Substitutions in a minibinder against a DUF2917 domain-containing protein

The target is a DUF2917 domain-containing protein from Actinomycetes.

Target sequence: MTAQLVQKRQGSFVFGAAALRTGWTWRRAQIRVGERIWAVEPTGRHRIGVTAHAGNSPAVRLHPQQSHVPGPGGPVSWRCWHRGAELTRDDGRIRLEISAFARGPVRVDVTGDWPDLDLVVLTAVFALMTRRRHRTLIIAAIAAATR

Starting binder sequence: SKKFERQAKKGTEWAVRKVKSGKISPKKAKIFLAKFFVNLLLAEEEGDLSEDNEEDADEEDLEDFLA

A model of the two together, with the target as the first chain:
């Protein structure tokens, strides 16, 4: 299957007609799908989790201990590694894989039906990228602290 | 790039002001600057520092690097 792609652009990631826009500090972001906007922020120590919400209502939460996405209930697990991430449930999977170069697209492999797929995918992209950035900054902090 | 230089100056002057006012220690400023500049260099490499993007780091963005 030719995987779907999340395209990297200046300050944003694009998936179909949806876009994730983040500042260069990666502290927060917005996802836009048509007229709808969600605020996206990391949560927890070491940016272990991410939420996307509209107003007071969280629509997506990605966390190793407890994750939630739109649609029917049931266990959903989330995990993240250096070059990719995966969201799984009994009847579906969303897998992300980043390119070898900094401005390359993110490959997305989707199995099963996921309501609000654009929102879920882009939230996962932010979670993966902010986690990668955080690890790099921690290394810089340790190096600075031991000098 | 011009935006790289502007953000570098902004972060450095902010850290100096915080040390001079006693709000952070010189050690915390060193750690802040390491994180800030690594992030800024990565942003430049990824093409995220365009002058067309007017969003400069604000106070909340800078304080996040202290955490």
């Amino acid at each position: 299957m030719t995987a779907q792609l999340v395209q990297k652009r200046q300050g944003s990631f694009v998936f179909g007609a949806a876009a994730l826009r983040t500042g260069w500090t990666w502290r927060r972001a917005q996802i836009r799908v048509g007229e709808r906007i969600w605020a996206v922020e990391p949560t927890g120590r070491h940016r272990i989790g991410v939420t996307a919400h509209a107003g007071n209502s969280p629509a997506v939460r990605l966390h190793p201990q407890q994750s939630h996405v739109p649609g029917p209930g049931g266990p959903v697990s989330w995990r993240c590694w250096h070059r990719g991430a995966e969201l799984t449930r009994d009847d579906g999977r969303i897998r992300l894989e980043i390119s070898a170069f900094a401005r390359g697209p993110v490959r997305v492999d989707v199995t099963g039906d996921w309501p609000d797929l654009d929102l879920v995918v882009l939230t996962a992209v932010f979670a993966l990228m902010t986690r990668r950035r955080h690890r790099t900054l921690i290394i810089a902090a340790i190096a600075a602290a031991t000098r | 790039s011009k935006k790289f230089e502007r953000q570098a100056k902004k972060g450095t002057e902010w850290a100096v002001r915080k040390v001079k006012s006693g709000k952070i220690s010189p050690k915390k400023a060193k750690i802040f600057l390491a994180k800030f500049f690594v992030n800024l260099l990565l942003a430049e490499e990824e093409g995220d520092l365009s002058e067309d993007n007017e969003e400069d780091a604000d106070e909340e963005d800078l304080e996040d690097f202290l955490a």

All structures and binding outcomes described here are computed predictions, not measurements.

1. E46→D, in the binder's second helix, scores below the starting design. Glutamate and aspartate both form a salt bridge with target R133, so the charge pairing survives the removal of a methylene group. Farther along the interface, binder K30 stops resting against target A144. These contacts do not clearly explain the loss, and the starting design remains the running best.

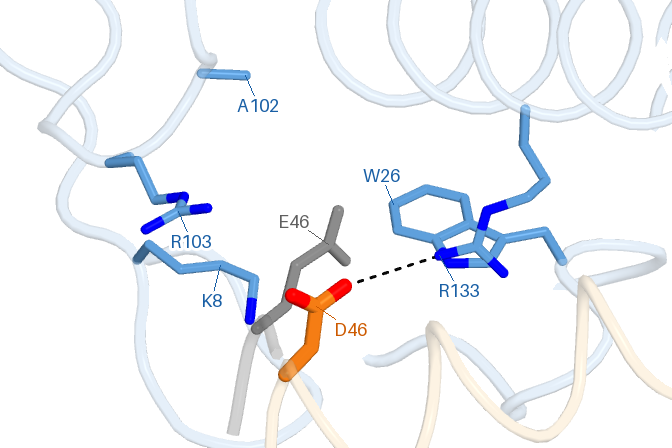
E46→D, with the old side chain in gray, the new one in orange, and target K8, W26, A102, R103 and R133 in blue. Here and below, any dashes link polar atoms that lie close in one sampled model; some don't hold up in repeat predictions, and the text doesn't count them.

2. K35→A/L49→K brings a large predicted loss. In the running best, binder K35 in helix 2 lies against target L137 and A141, and binder L49 in the following loop touches target W24. The variant cannot be placed reliably on the target. Alanine removes most of lysine's hydrocarbon stem, and the new lysine puts a charge where leucine meets an aromatic ring; either could be responsible. Neither is kept.

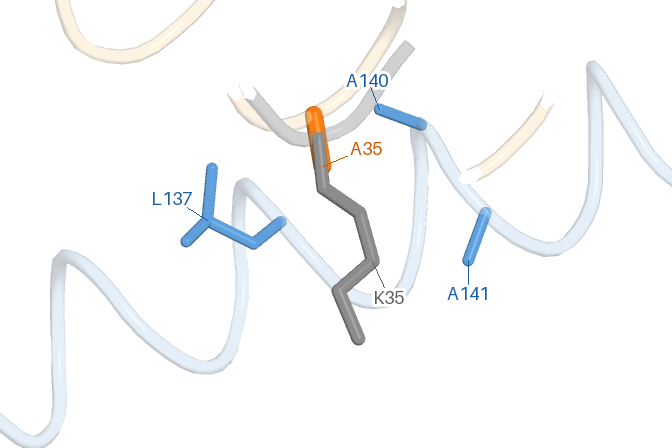
K35→A, with the variant laid onto the earlier design's pose beside target L137, A140 and A141.

3. Q7→E, in helix 1, comes out ahead in the prediction. Glutamine only rests against target W24, whereas glutamate also hydrogen bonds to it, plausibly because a carboxylate is a good acceptor for the indole NH. Neighboring changes may contribute: binder N39 moves its backbone partner from target W24 to T25, and binder D48 gives up a hydrogen bond to target G11 for contacts with W24 and W26. This design becomes the running best.

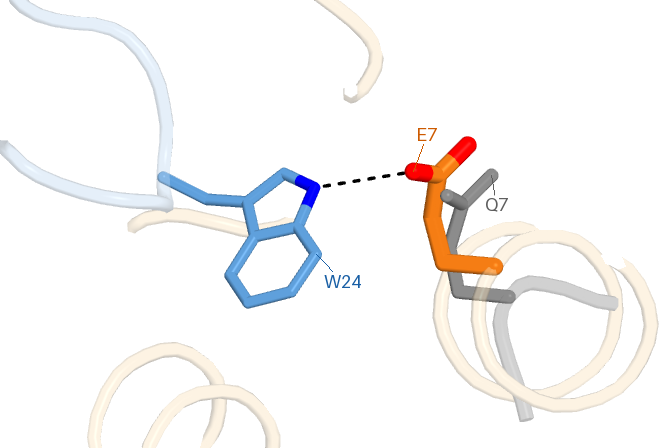
Q7→E beside target W24.

4. V38→T/D48→L gives a predicted gain. In helix 2, threonine is about the size of valine and keeps its contacts with target L137 and A140. In the binder loop, D48 has salt bridges with target K8 and R133, a hydrogen bond to W26 and contact with W24; leucine instead nestles among target G11, T22, W24 and W26, while binder E46 takes up hydrogen bonding to W26. Nonpolar contact with the tryptophans may suit this spot, though the two substitutions are not tested apart. Both are carried forward.

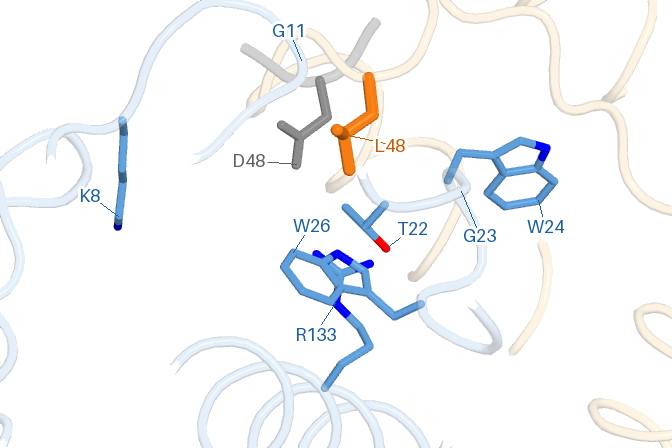
D48→L among target K8, G11, T22, W24, W26 and R133.

5. D52→E scores about level with the running best. Neither acid makes a lasting contact with the target from this binder loop position, so a longer side chain of the same charge probably has little to act on. The binder keeps D52.

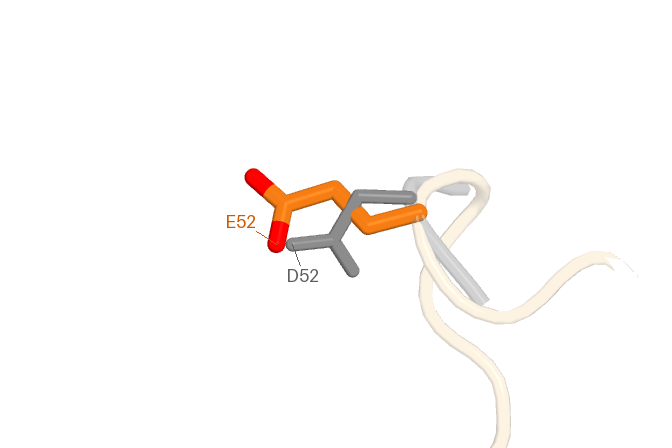
D52→E, with no target residue near enough to be drawn.

6. With L42→V/D56→E, the design falls far behind in the prediction. Binder L42 in helix 2 leans on target R133, which the shorter valine hardly reaches. Binder D56 in the loop only grazes target W24 and R28, and glutamate there finds no stable partner. The hydrogen bonds from binder E7 to target W24 and from binder E46 to target W26 also disappear. Poorer packing at R133 is a plausible cause, but it is not isolated, and both substitutions are dropped.

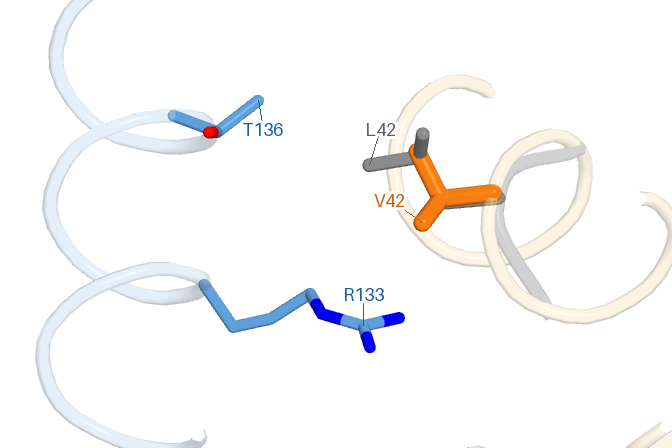
L42→V beside target R133 and T136.

7. F36→W/E46→P scores far below the running best. Both positions lie in helix 2, where F36 meets target W24 and E46 bonds with target W26 and R133. No dependable arrangement of the complex emerges, so the new contacts are unknown. Proline removes the carboxylate and tends to disrupt helices, while the larger tryptophan may crowd target W24. The pair is discarded.

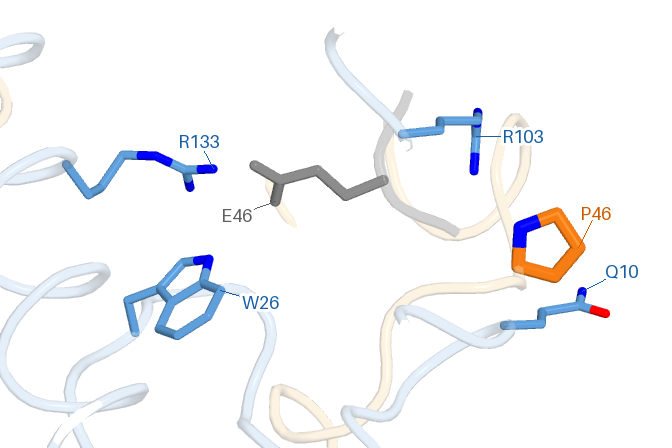
E46→P, with the variant laid onto the earlier design's pose near target Q10, W26, R103 and R133.

8. For I31→K/N39→F, also in helix 2, the predicted loss is large. Binder I31 covers target A141 and A145, and binder N39 sits among target W24, R133 and L137, hydrogen bonding to R133 and the T25 backbone. The variant's position on the target is uncertain. A charge facing the alanines could be unfavorable, as could a bulky ring that cannot replace the amide's hydrogen bonds. The running best is unchanged.

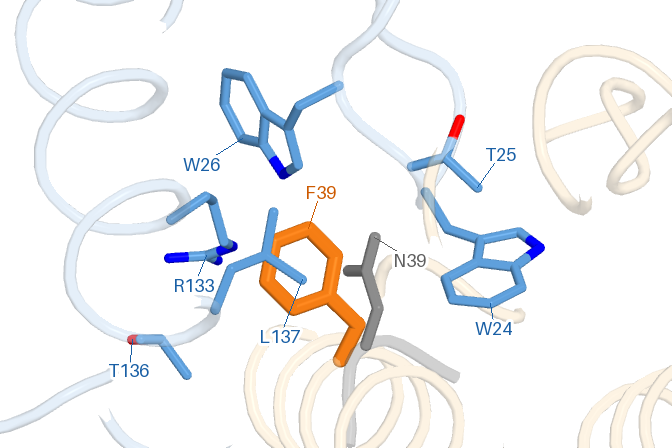
N39→F with target W24, T25, W26, R133, T136 and L137.

9. E46→Y/D64→K comes out far behind in the prediction. Tyrosine lies against target W26 but loses glutamate's hydrogen bond to that residue and its salt bridge with target R133. In helix 3, lysine still touches target R27, but places a positive charge near target R47, the former salt-bridge partner of binder D64. Each substitution takes an acid away from an arginine, so both may contribute. Neither is retained.

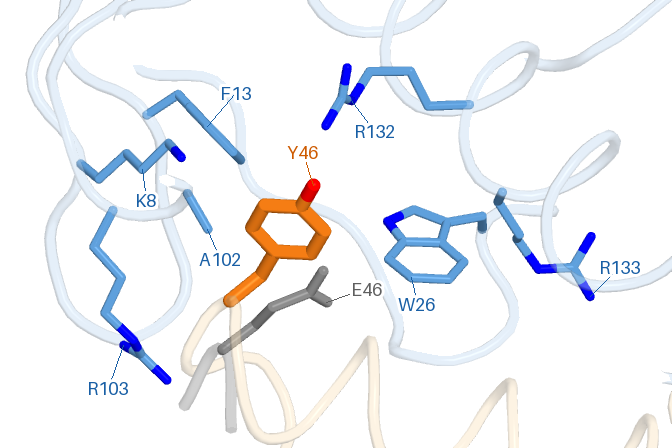
E46→Y with target residues including W26, R103, R132 and R133.

10. E46→D/A57→V produces a predicted loss. Aspartate keeps the salt bridge with target R133 but not the hydrogen bond to W26, and valine in the binder loop touches target W24 as alanine does. Binder E7 also loses its hydrogen bond to target W24. The result agrees with design 1, although an effect of valine cannot be excluded. Design 4 is still the running best.

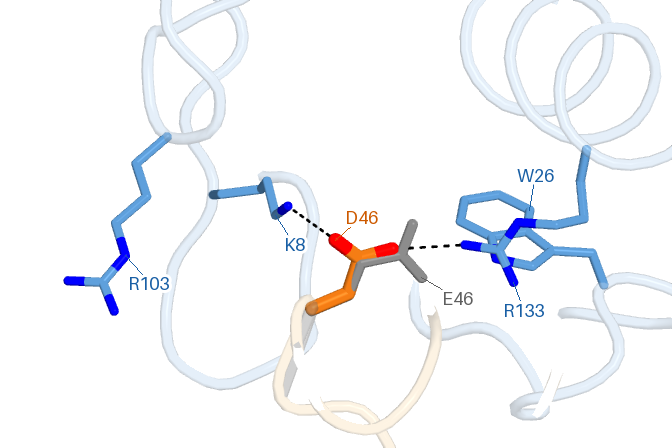
E46→D near target K8, W26, R103 and R133.

11. E7→F/L40→M scores above the running best. Phenylalanine in helix 1 gives up glutamate's hydrogen bond to target W24 but stays against that residue, and methionine in helix 2 preserves leucine's contact with it. Binder N39 and E55 now hydrogen bond to the target W24 backbone. An aromatic neighbor may suit the indole better than a charged one, though this comparison cannot divide the credit. Both substitutions enter the running best.

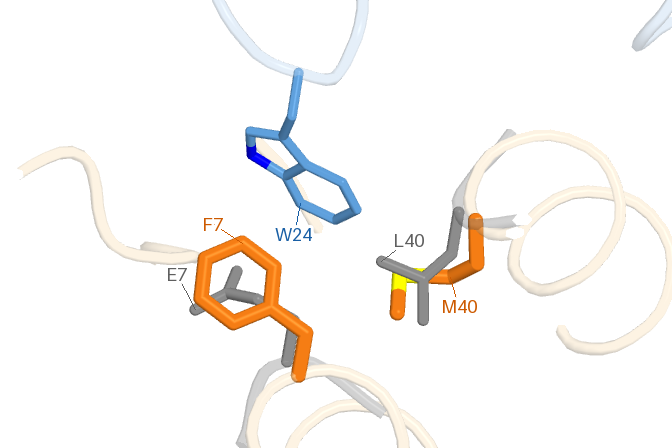
E7→F/L40→M around target W24.

12. K27→I/E45→H leaves the prediction essentially unchanged. At one end of helix 2, binder K27 only brushes target A145, and isoleucine has no persistent contact. At the other, histidine settles against target R103, which glutamate scarcely touches. Both positions appear peripheral, and the substitutions are not carried forward.

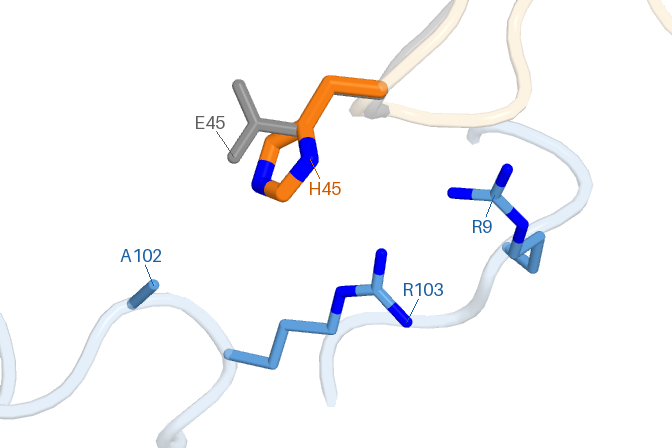
E45→H beside target R9, A102 and R103.

13. F7→E, which restores glutamate while keeping binder M40, gives a large predicted loss. The hydrogen bond from position 7 to target W24 returns, but binder E55 loses both its packing against W24 and its bond to that residue's backbone. This single substitution isolates position 7: with M40 present, phenylalanine is strongly favored, which suggests that covering the tryptophan matters more here than hydrogen bonding to it. F7 stays.

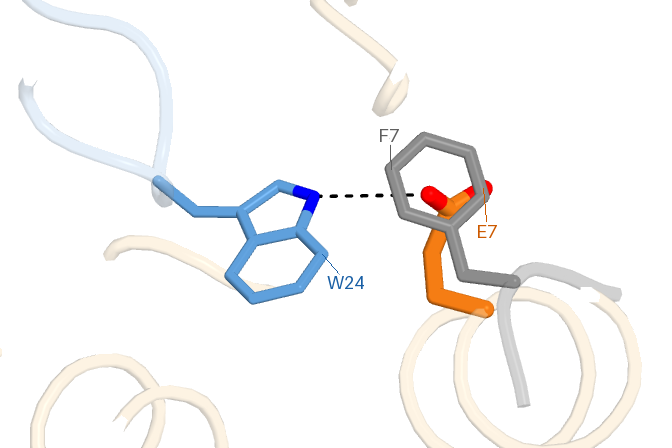
F7→E beside target W24.

14. F7→L/N39→V ends up far below the running best. Leucine still touches target W24, though without an aromatic face. Valine makes nonpolar contact with target W24, W26 and L137, but cannot reproduce asparagine's hydrogen bonds to R133 and the W24 backbone. Binder E46 also loses its bonds with target W26 and R133. Disruption of this polar network may explain the result, as may the missing ring, and neither substitution is kept.

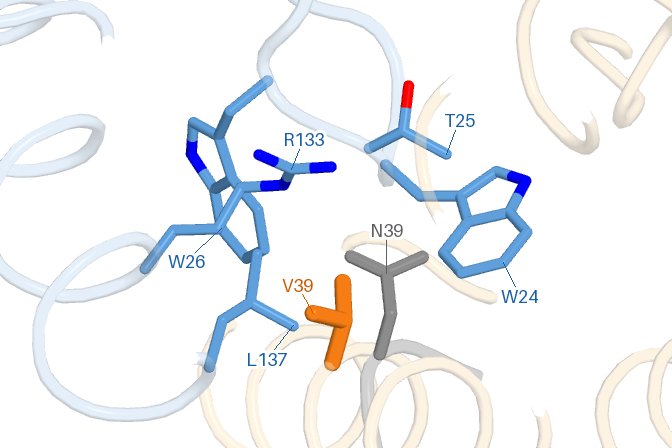
N39→V among target W24, T25, W26, R133 and L137.

15. L42→D/G47→Q trails far behind in the prediction. Beforehand, binder L42 lies along target R133, and binder G47 in the loop just skirts target Q10 and G11. The variant has no trustworthy placement, so there is no evidence that aspartate pairs with the arginine. Losing leucine's bulk would fit design 6 as well, but replacing glycine could also strain the turn out of helix 2. Both are set aside.

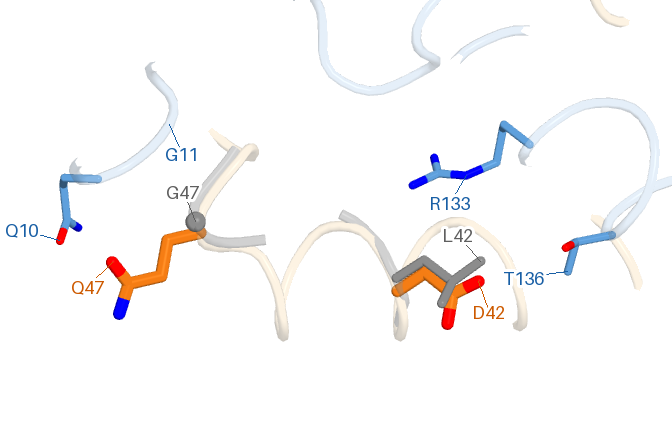
L42→D/G47→Q, with the variant laid onto the earlier design's pose near target Q10, G11, R133 and T136.

16. N39→Q/A43→S, in helix 2, results in a large predicted loss. The longer amide still hydrogen bonds to target R133 but switches from the W24 backbone to that of T25. Serine exchanges alanine's contact with target W24 for a hydrogen bond to R133. Meanwhile, binder L48 comes away from target T22 and W24, and binder E46 loses its bond to target W26. Together these modest chemical changes seem to loosen the fit around W24, and they are not adopted.

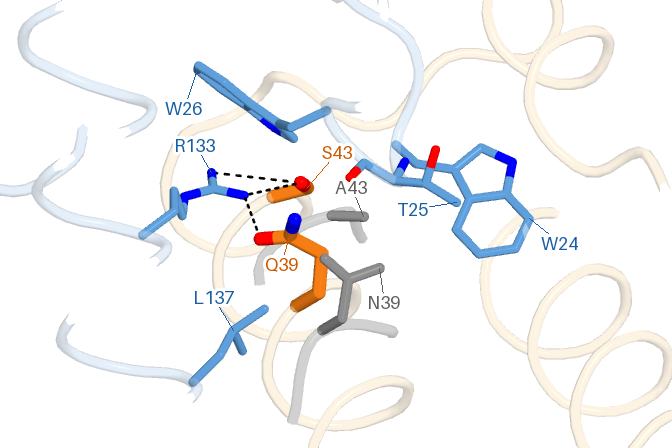
N39→Q/A43→S with target W24, T25, W26, R133 and L137.

17. L48→K/E55→K, both in the binder loop, scores far below the running best. K48 remains engaged, lying against target W24 and W26 and hydrogen bonding to T22 and the G11 backbone. K55 retains none of glutamate's contacts: packing with target G23 and W24, a hydrogen bond to the W24 backbone and a salt bridge with R28. The contacts point toward position 55, but added positive charge at either site may be unwelcome on this basic surface. The running best stands.

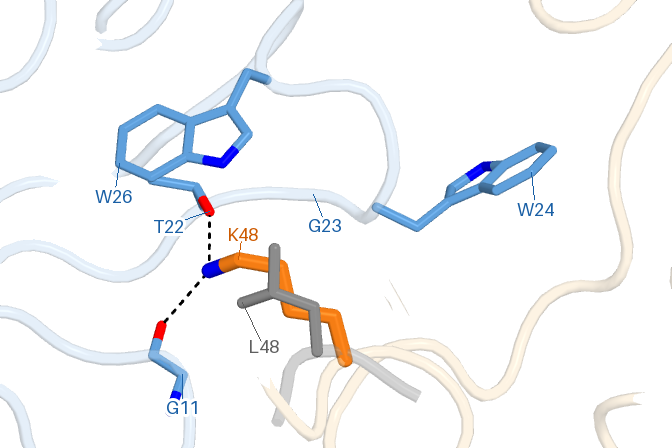
L48→K among target G11, T22, G23, W24 and W26.

18. E46→D, now alone on the design 11 background, again comes out behind in the prediction. Aspartate leaves target W26 and R133, instead forming salt bridges with target K8 and R132 and touching F13. Binder E55 and D61 also lose their salt bridges with target R28. Every design with aspartate here loses despite differing contacts, which suggests that glutamate's length matters as well as its charge. E46 is retained.

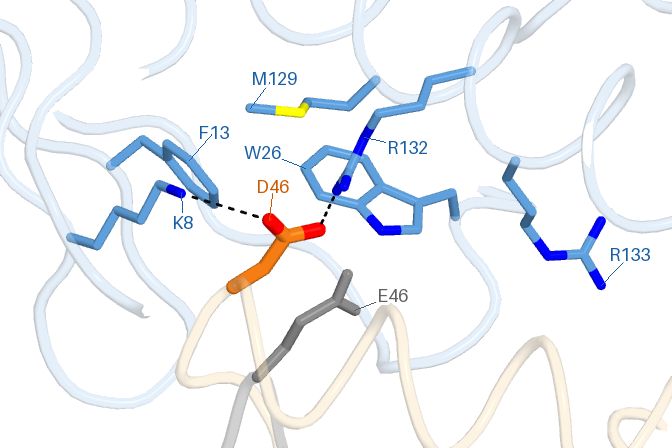
E46→D with target K8, F13, W26, M129, R132 and R133.

The best design overall is design 11, which carries Q7→F/V38→T/L40→M/D48→L relative to the start. It scores far above the starting design, and its interface is predicted with confidence.

Final binder sequence: SKKFERFAKKGTEWAVRKVKSGKISPKKAKIFLAKFFTNMLLAEEEGLLSEDNEEDADEEDLEDFLA

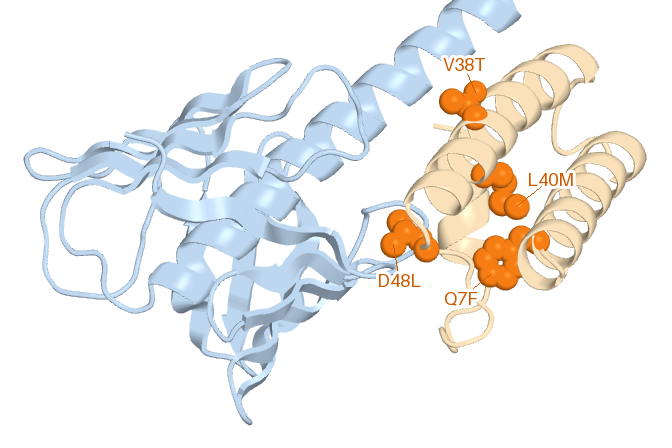
The whole final complex, with the target in pale blue, the binder in pale orange and the side chains that differ from the start as orange spheres.

The predictions favor a binder that surrounds target W24 with nonpolar side chains, here F7, F36, M40, A43, L48, L49, A57 and F65. The clearest evidence is at binder position 7, where glutamate scores above glutamine and, on a later background, phenylalanine scores far above glutamate. Binder T38, M40 and L48 arrive only in paired substitutions, so their individual value is unknown. Alongside this cluster, binder I31, K35 and T38 lay hydrocarbon surface against the target helix that bears L137, A140, A141 and A145.

Around target R133, the favored side chains have both suitable chemistry and suitable length: glutamate at binder position 46 to link target W26 and R133 and, judging from paired substitutions, asparagine at 39 to link R133 with the W24 backbone and leucine at 42 to lie along the arginine. Acids at binder positions 55, 60, 61 and 64 complement target R27, R28 and R47.

The predictions disfavor shortening binder E46 or returning an acid to position 7. Designs that replace N39 or L42, remove the acid at 46, or introduce lysine at the interface also fall far behind, although each carries a second substitution. Changes at binder positions 27, 45 and 52 make little difference, and a new hydrogen bond or salt bridge does not by itself bring a predicted gain.